# Reading a nanobody interface on toxin RelG

The surface of the bacterial toxin RelG that this nanobody covers has two parts: a short hydrophobic strand with backbone available for hydrogen bonding, and a helical face where valines and a leucine lie among charged and polar side chains. All structures and changes in binding described here are computed, not measured.

Target sequence: MASYSVLIKTSASKELEAVEPRTVRVRIVSRIQGLSQTPRPHGSQKLAGEEERYRIRQGAYRIVYSVDDERRVVEVVKIGHRRDVYR

Starting nanobody: QLQLVESGGGLVQAGGSMRLSCAASGSGRSLFEGWHRQAPGKQRELVAAIFKDELYYDDSVKGRFTISRDNTKNTVYLQMNSLKVEDTAVYYCARLVPYSDGSEFYWGQGTQVTVSS

Backbone model:
Amino acid sequence: MASYSVLIKTSASKELEAVEPRTVRVRIVSRIQGLSQTPRPHGSQKLAGEEERYRIRQGAYRIVYSVDDERRVVEVVKIGHRRDVYR
Amino acid sequence: QLQLVESGGGLVQAGGSMRLSCAASGSGRSLFEGWHRQAPGKQRELVAAIFKDELYYDDSVKGRFTISRDNTKNTVYLQMNSLKVEDTAVYYCARLVPYSDGSEFYWGQGTQVTVSS
Repeated sequence: MASYSVLIKTSASKELEAVEPRTVRVRIVSRIQGLSQTPRPHGSQKLAGEEERYRIRQGAYRIVYSVDDERRVVEVVKIGHRRDVYR
Repeated sequence: QLQLVESGGGLVQAGGSMRLSCAASGSGRSLFEGWHRQAPGKQRELVAAIFKDELYYDDSVKGRFTISRDNTKNTVYLQMNSLKVEDTAVYYCARLVPYSDGSEFYWGQGTQVTVSS
């Protein structure tokens, strides 16, 4: 099984713990876990800039993460409701 | 370093029952403990989970599967009843473990469950 280590930055872990309801929260976790096997899944969007950063969606939430292919590491840096991005 | 080892899989007749175990080497709390499964040609899907002591089940297994935890053995179980052929898959346990500077996911190697009609 080709796999990446999946890390979640402290601030994103707090954002994840705050997601309600439970069903949404666990679906976000499952979506993040899938990055271990597929760091650029269908529907991922590469973000502008010099960094290898991507955004994926789970329901109304956006998950922003970075990919380091050399070290085979994914780090989740932000989890936010898409409505909050406009505020 | 944390290691997760699944056991308990095998061959079972439709309508039967089976219990999977996921033992962890090491101690410490987890934010998430879950069971996933991957059938041939399909993506891995979440089946059941414990997140901060709250339980989750996929609609396809509600009423048939029960996730539980024995903290004294650092082991998570998946009790599977009324098994169907479509439950055939490799089952993986997973944990999300917090550390001072973030959290990390761990996977087990998987255990095969085969349900025959």

Residues are numbered sequentially along each chain, not by an antibody scheme. Each design makes one change to the template, the best nanobody so far.

## Design 1: S100→P

Does S100→P in the binder's CDR3 improve binding, or is it a liability? It is predicted to improve binding, and this design becomes the template. Serine only grazes target T10, whereas with proline a backbone hydrogen bond forms to it. Proline restricts backbone motion, so it may hold the loop in a suitable shape.

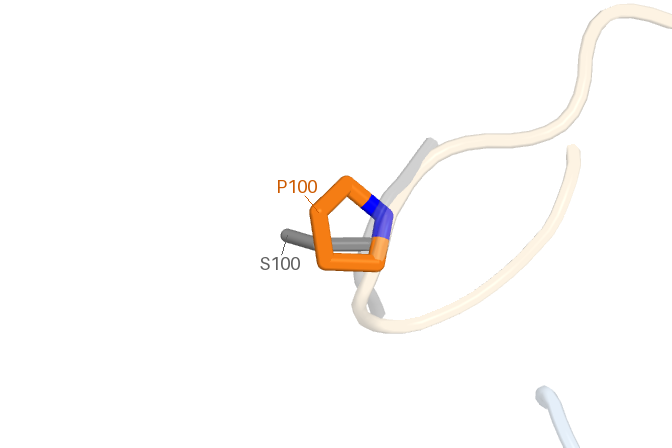
S100→P, with the old side chain gray and the new one orange; target residues, otherwise blue, are too distant to be drawn. Dashes in these pictures mark polar contacts in a single prediction; only those that persist from model to model count as bonds in the text.

## Design 2: F32→H

Could you tell me whether F32→H in CDR1 improves affinity? No, predicted affinity drops, so phenylalanine stays. Both rings touch target V29, but neighbouring contacts are lost, including that of binder F51 with target V26. The smaller, more polar histidine probably suits this hydrophobic patch less well.

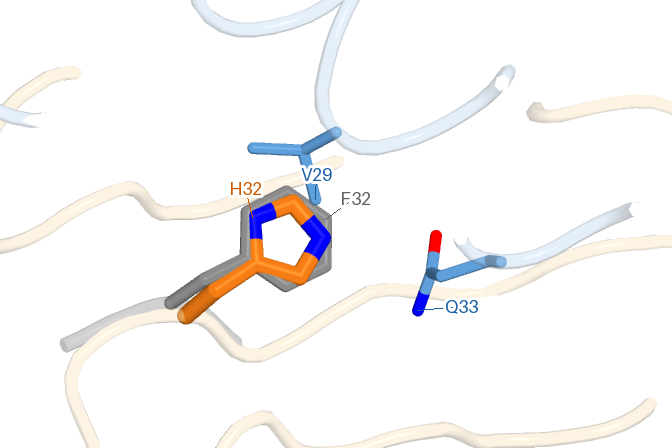
F32→H beside target V29 and Q33.

## Design 3: F51→N

What is the consequence of F51→N in CDR2? Predicted binding is reduced, and the template stands. Phenylalanine spans target L16, E17, R25, V26 and V29. Asparagine keeps the V26 contact and hydrogen-bonds to R25, which apparently cannot replace the ring's broad coverage.

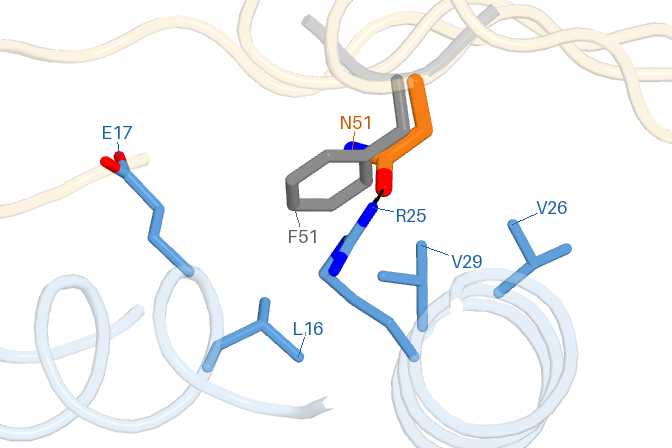
F51→N with target L16, E17, R25, V26 and V29.

## Design 4: E104→F

After E104→F in CDR3, how well does the nanobody bind? Better than before, by prediction, and the change is carried forward. Both side chains rest against target L7, so the contacts alone do not explain the gain. An aromatic ring is plausibly a better neighbour for leucine than a carboxylate is.

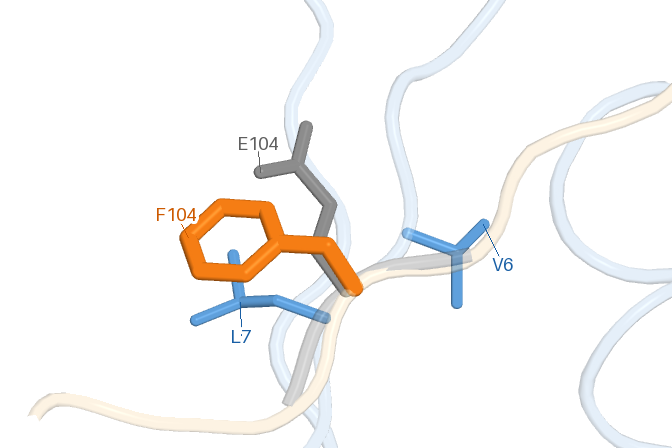
E104→F next to target V6 and L7.

## Design 5: F104→R

What does F104→R do to binding? It leaves modelled binding about the same, and the template keeps phenylalanine. Arginine also lies against target L7, and its long hydrocarbon stem may stand in for the ring.

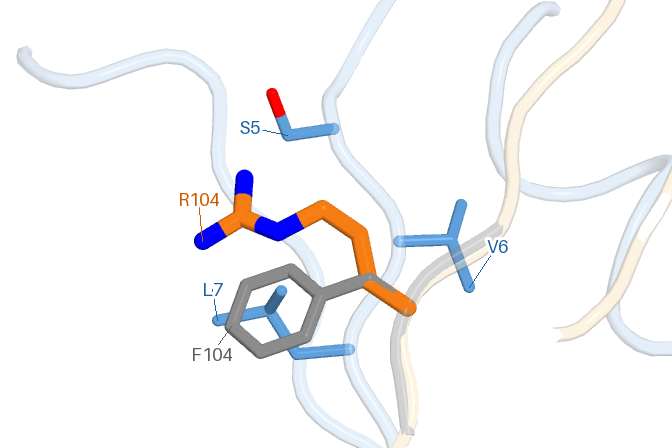
F104→R alongside target S5, V6 and L7.

## Design 6: F51→E

Is F51→E a help or a liability? It is a predicted liability and is set aside. Glutamate forms a salt bridge with target R25 but gives up the ring's contacts with target L16, E17 and V29. Existing bridges also disappear, from binder K52 to target E17 and from binder E54 to target R25. A new charge pair can come at the expense of old ones.

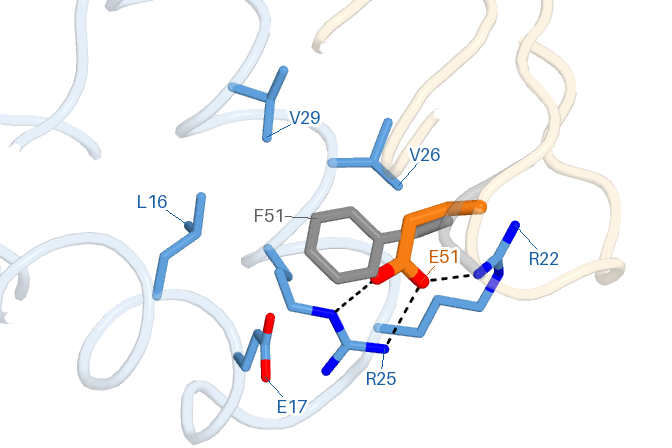
F51→E among target L16, E17, R22, R25, V26 and V29.

## Design 7: F32→N

Does F32→N raise affinity for RelG? No, computed affinity falls sharply, and the template is unchanged. In this template, binder F32 touches both V26 and V29 of the target, while asparagine reaches only V29. Binder F51 also loses target V26, suggesting that the two rings support each other.

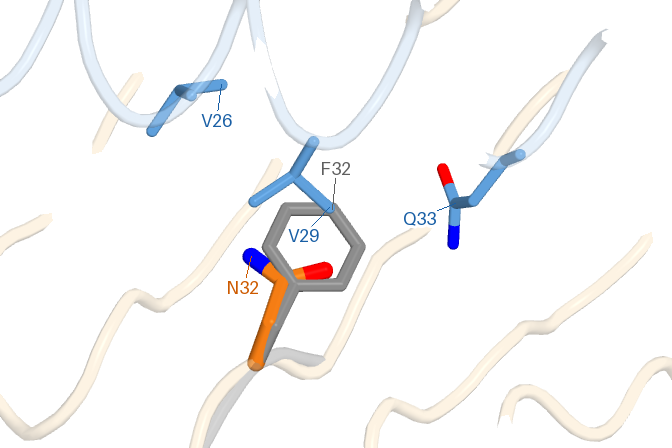
F32→N with target V26, V29 and Q33.

## Design 8: F32→S

How would you sum up the effect of F32→S? Greatly reduced binding is predicted, so F32 remains. Serine loses target V26 and hardly reaches V29, and binder F51 again parts from target V26. A small polar group probably leaves these valines poorly covered.

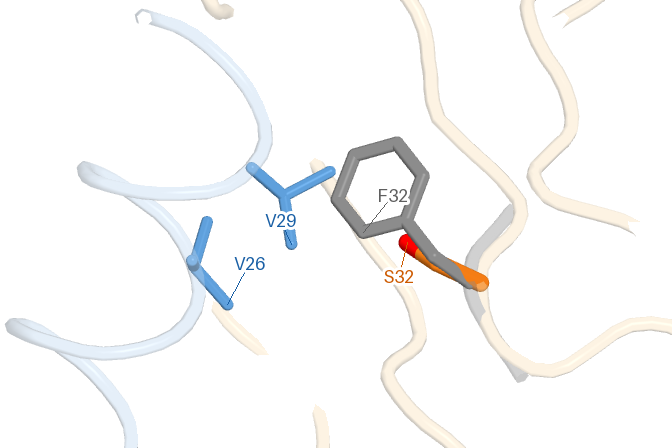
F32→S facing target V26 and V29.

## Design 9: L31→A

How well does the nanobody bind after L31→A in CDR1? It is expected to bind less well, and leucine is retained. Leucine leans against target E17, whereas alanine makes no lasting contact with RelG. Binder F51 loses its contact with target E17 too, so leucine's bulk may help organize this area.

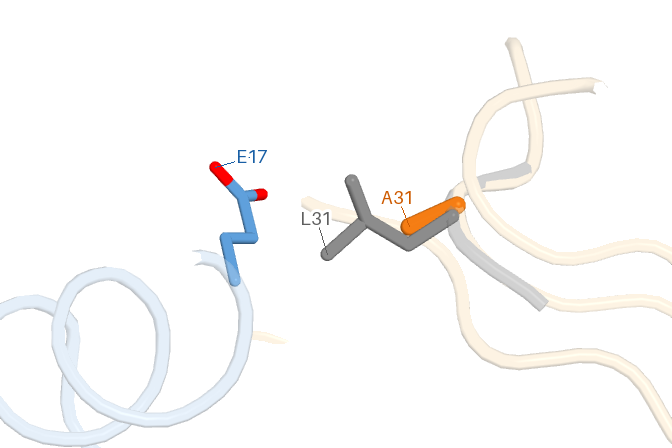
L31→A with target E17.

## Design 10: A49→V

How does A49→V in CDR2 affect binding? It severely impairs predicted binding, so alanine stays. Alanine merely brushes target V26, and valine makes fuller contact. However, binder F51 loses target E17 and V26, and binder L46 loses target S30. The branched side chain seems to crowd its neighbours out of place.

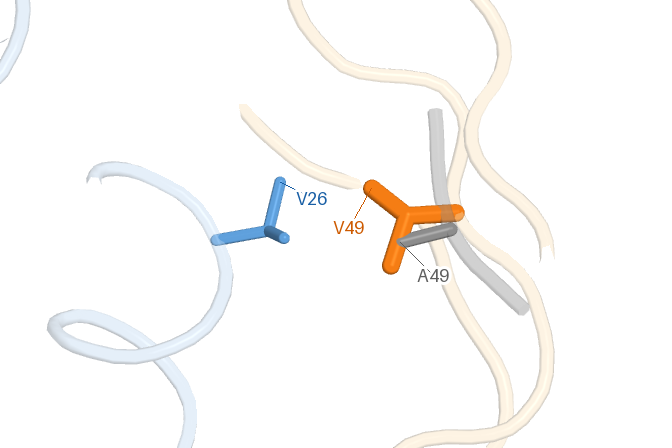
A49→V beside target V26.

## Design 11: K52→N

Does K52→N in CDR2 help or hinder binding? It hinders modelled binding and is not kept. Lysine forms a salt bridge with target E17, which the shorter, neutral asparagine scarcely reaches. Losing that charge pair is the likely cost.

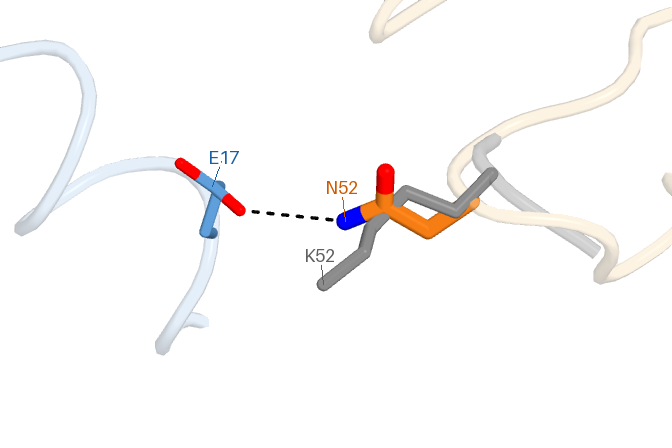
K52→N near target E17.

## Design 12: F104→S

Can you say whether F104→S improves affinity? No, predicted affinity drops steeply, and F104 stays. Firm contact with target L7 gives way to a glancing touch on V6 and L7. Since arginine is tolerated here, the problem is probably serine's small size more than the missing ring.

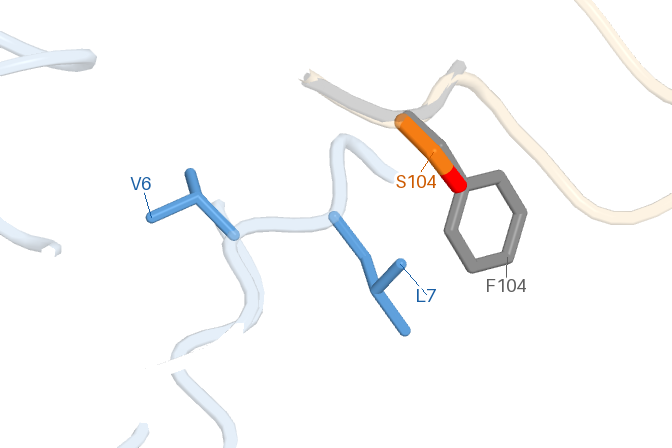
F104→S with target V6 and L7.

## Design 13: D101→E

What follows for binding from D101→E in CDR3? Computed binding is essentially unaltered, and the template keeps aspartate. Both acids only skim target T10, so the extra methylene appears to have little to act on.

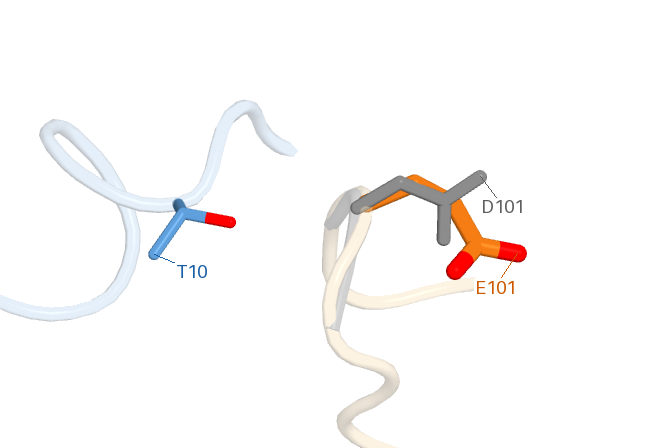
D101→E near target T10.

## Design 14: F105→A

With F105→A in CDR3, how well does the nanobody bind? It is predicted to bind better, and this design becomes the template. Alanine gives up the ring's contacts with target I8, V29 and I32, but still touches target V6 and Q33 and keeps the backbone pairing with V6.

Meanwhile, binder L96 reaches target V29, binder F32 meets target Q33, and binder R95 gains a backbone hydrogen bond to that glutamine, although binder H36 loses its bond to it. Removing the ring may let the neighbours settle more favorably.

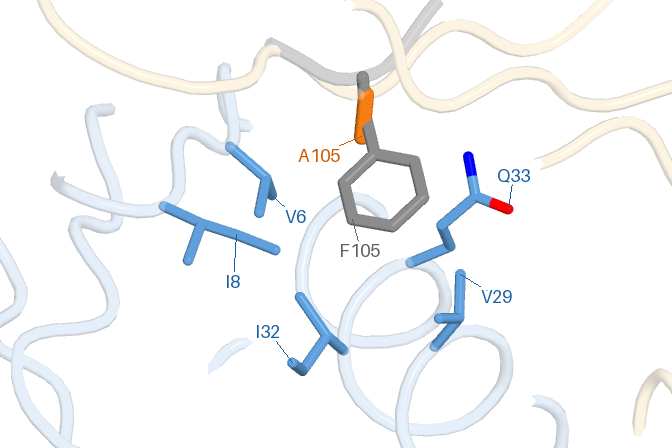
F105→A with target V6, I8, V29, I32 and Q33.

## Design 15: F51→R

What does F51→R do to binding? It strongly impairs predicted binding and is dropped. Arginine forms a salt bridge with target E17, but brings positive charge close to target R25 and loses the ring's contacts with target L16, V26 and V29. Repulsion and lost hydrophobic contact probably both contribute.

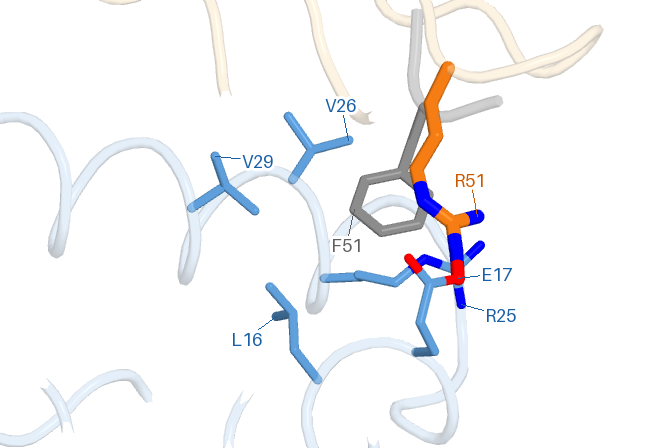
F51→R among target L16, E17, R25, V26 and V29.

## Design 16: F51→W

Is F51→W an improvement or a liability? Neither: it is about neutral in the prediction, so F51 stays. Tryptophan loses target V26 but still covers L16, E17, R25 and V29. This supports the idea that the site favors a broad aromatic face.

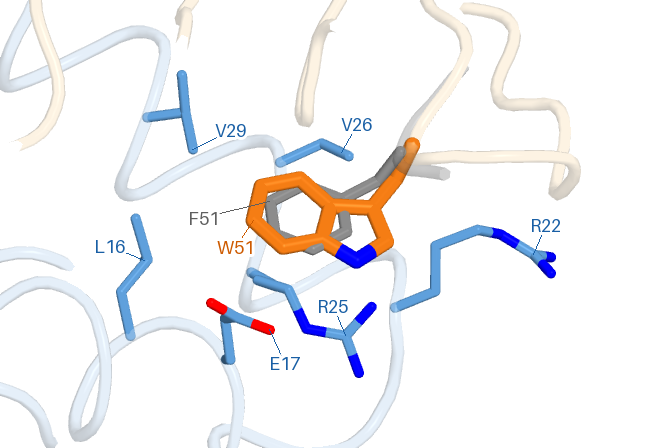
F51→W with target L16, E17, R22, R25, V26 and V29.

## What RelG wants from a binder

The best overall is design 14, which combines S100→P, E104→F and F105→A. Its predicted binding is far better than the starting nanobody's, and its interface is modelled with confidence.

Final sequence: QLQLVESGGGLVQAGGSMRLSCAASGSGRSLFEGWHRQAPGKQRELVAAIFKDELYYDDSVKGRFTISRDNTKNTVYLQMNSLKVEDTAVYYCARLVPYPDGSFAYWGQGTQVTVSS

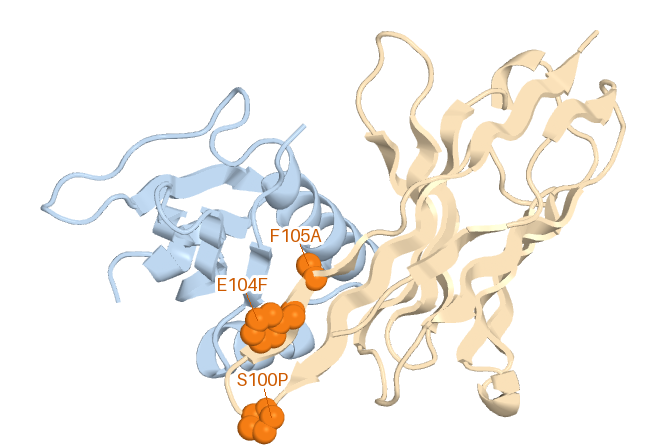
The final complex, with RelG pale blue, the nanobody pale orange and the side chains that differ from the start as orange spheres.

On the helical face, the predictions favor hydrophobic aromatic rings over target V26 and V29: phenylalanine at binder position 32, and phenylalanine or tryptophan at 51. Nearby, they favor leucine at 31, a small alanine at 49, and lysine at 52 to pair with target E17.

Along the strand, binder S103 and A105 pair backbone to backbone with target I8 and V6. Here the predictions prefer proline at binder position 100, a large side chain such as phenylalanine or arginine at 104 to cover target L7, and alanine over phenylalanine at 105.

They argue against polar replacements at binder position 32, polar or charged ones at 51, extra bulk at 49, and shortened side chains at 31, 52 or 104. A new hydrogen bond or salt bridge at 51 does not make up, in these predictions, for the loss of its ring.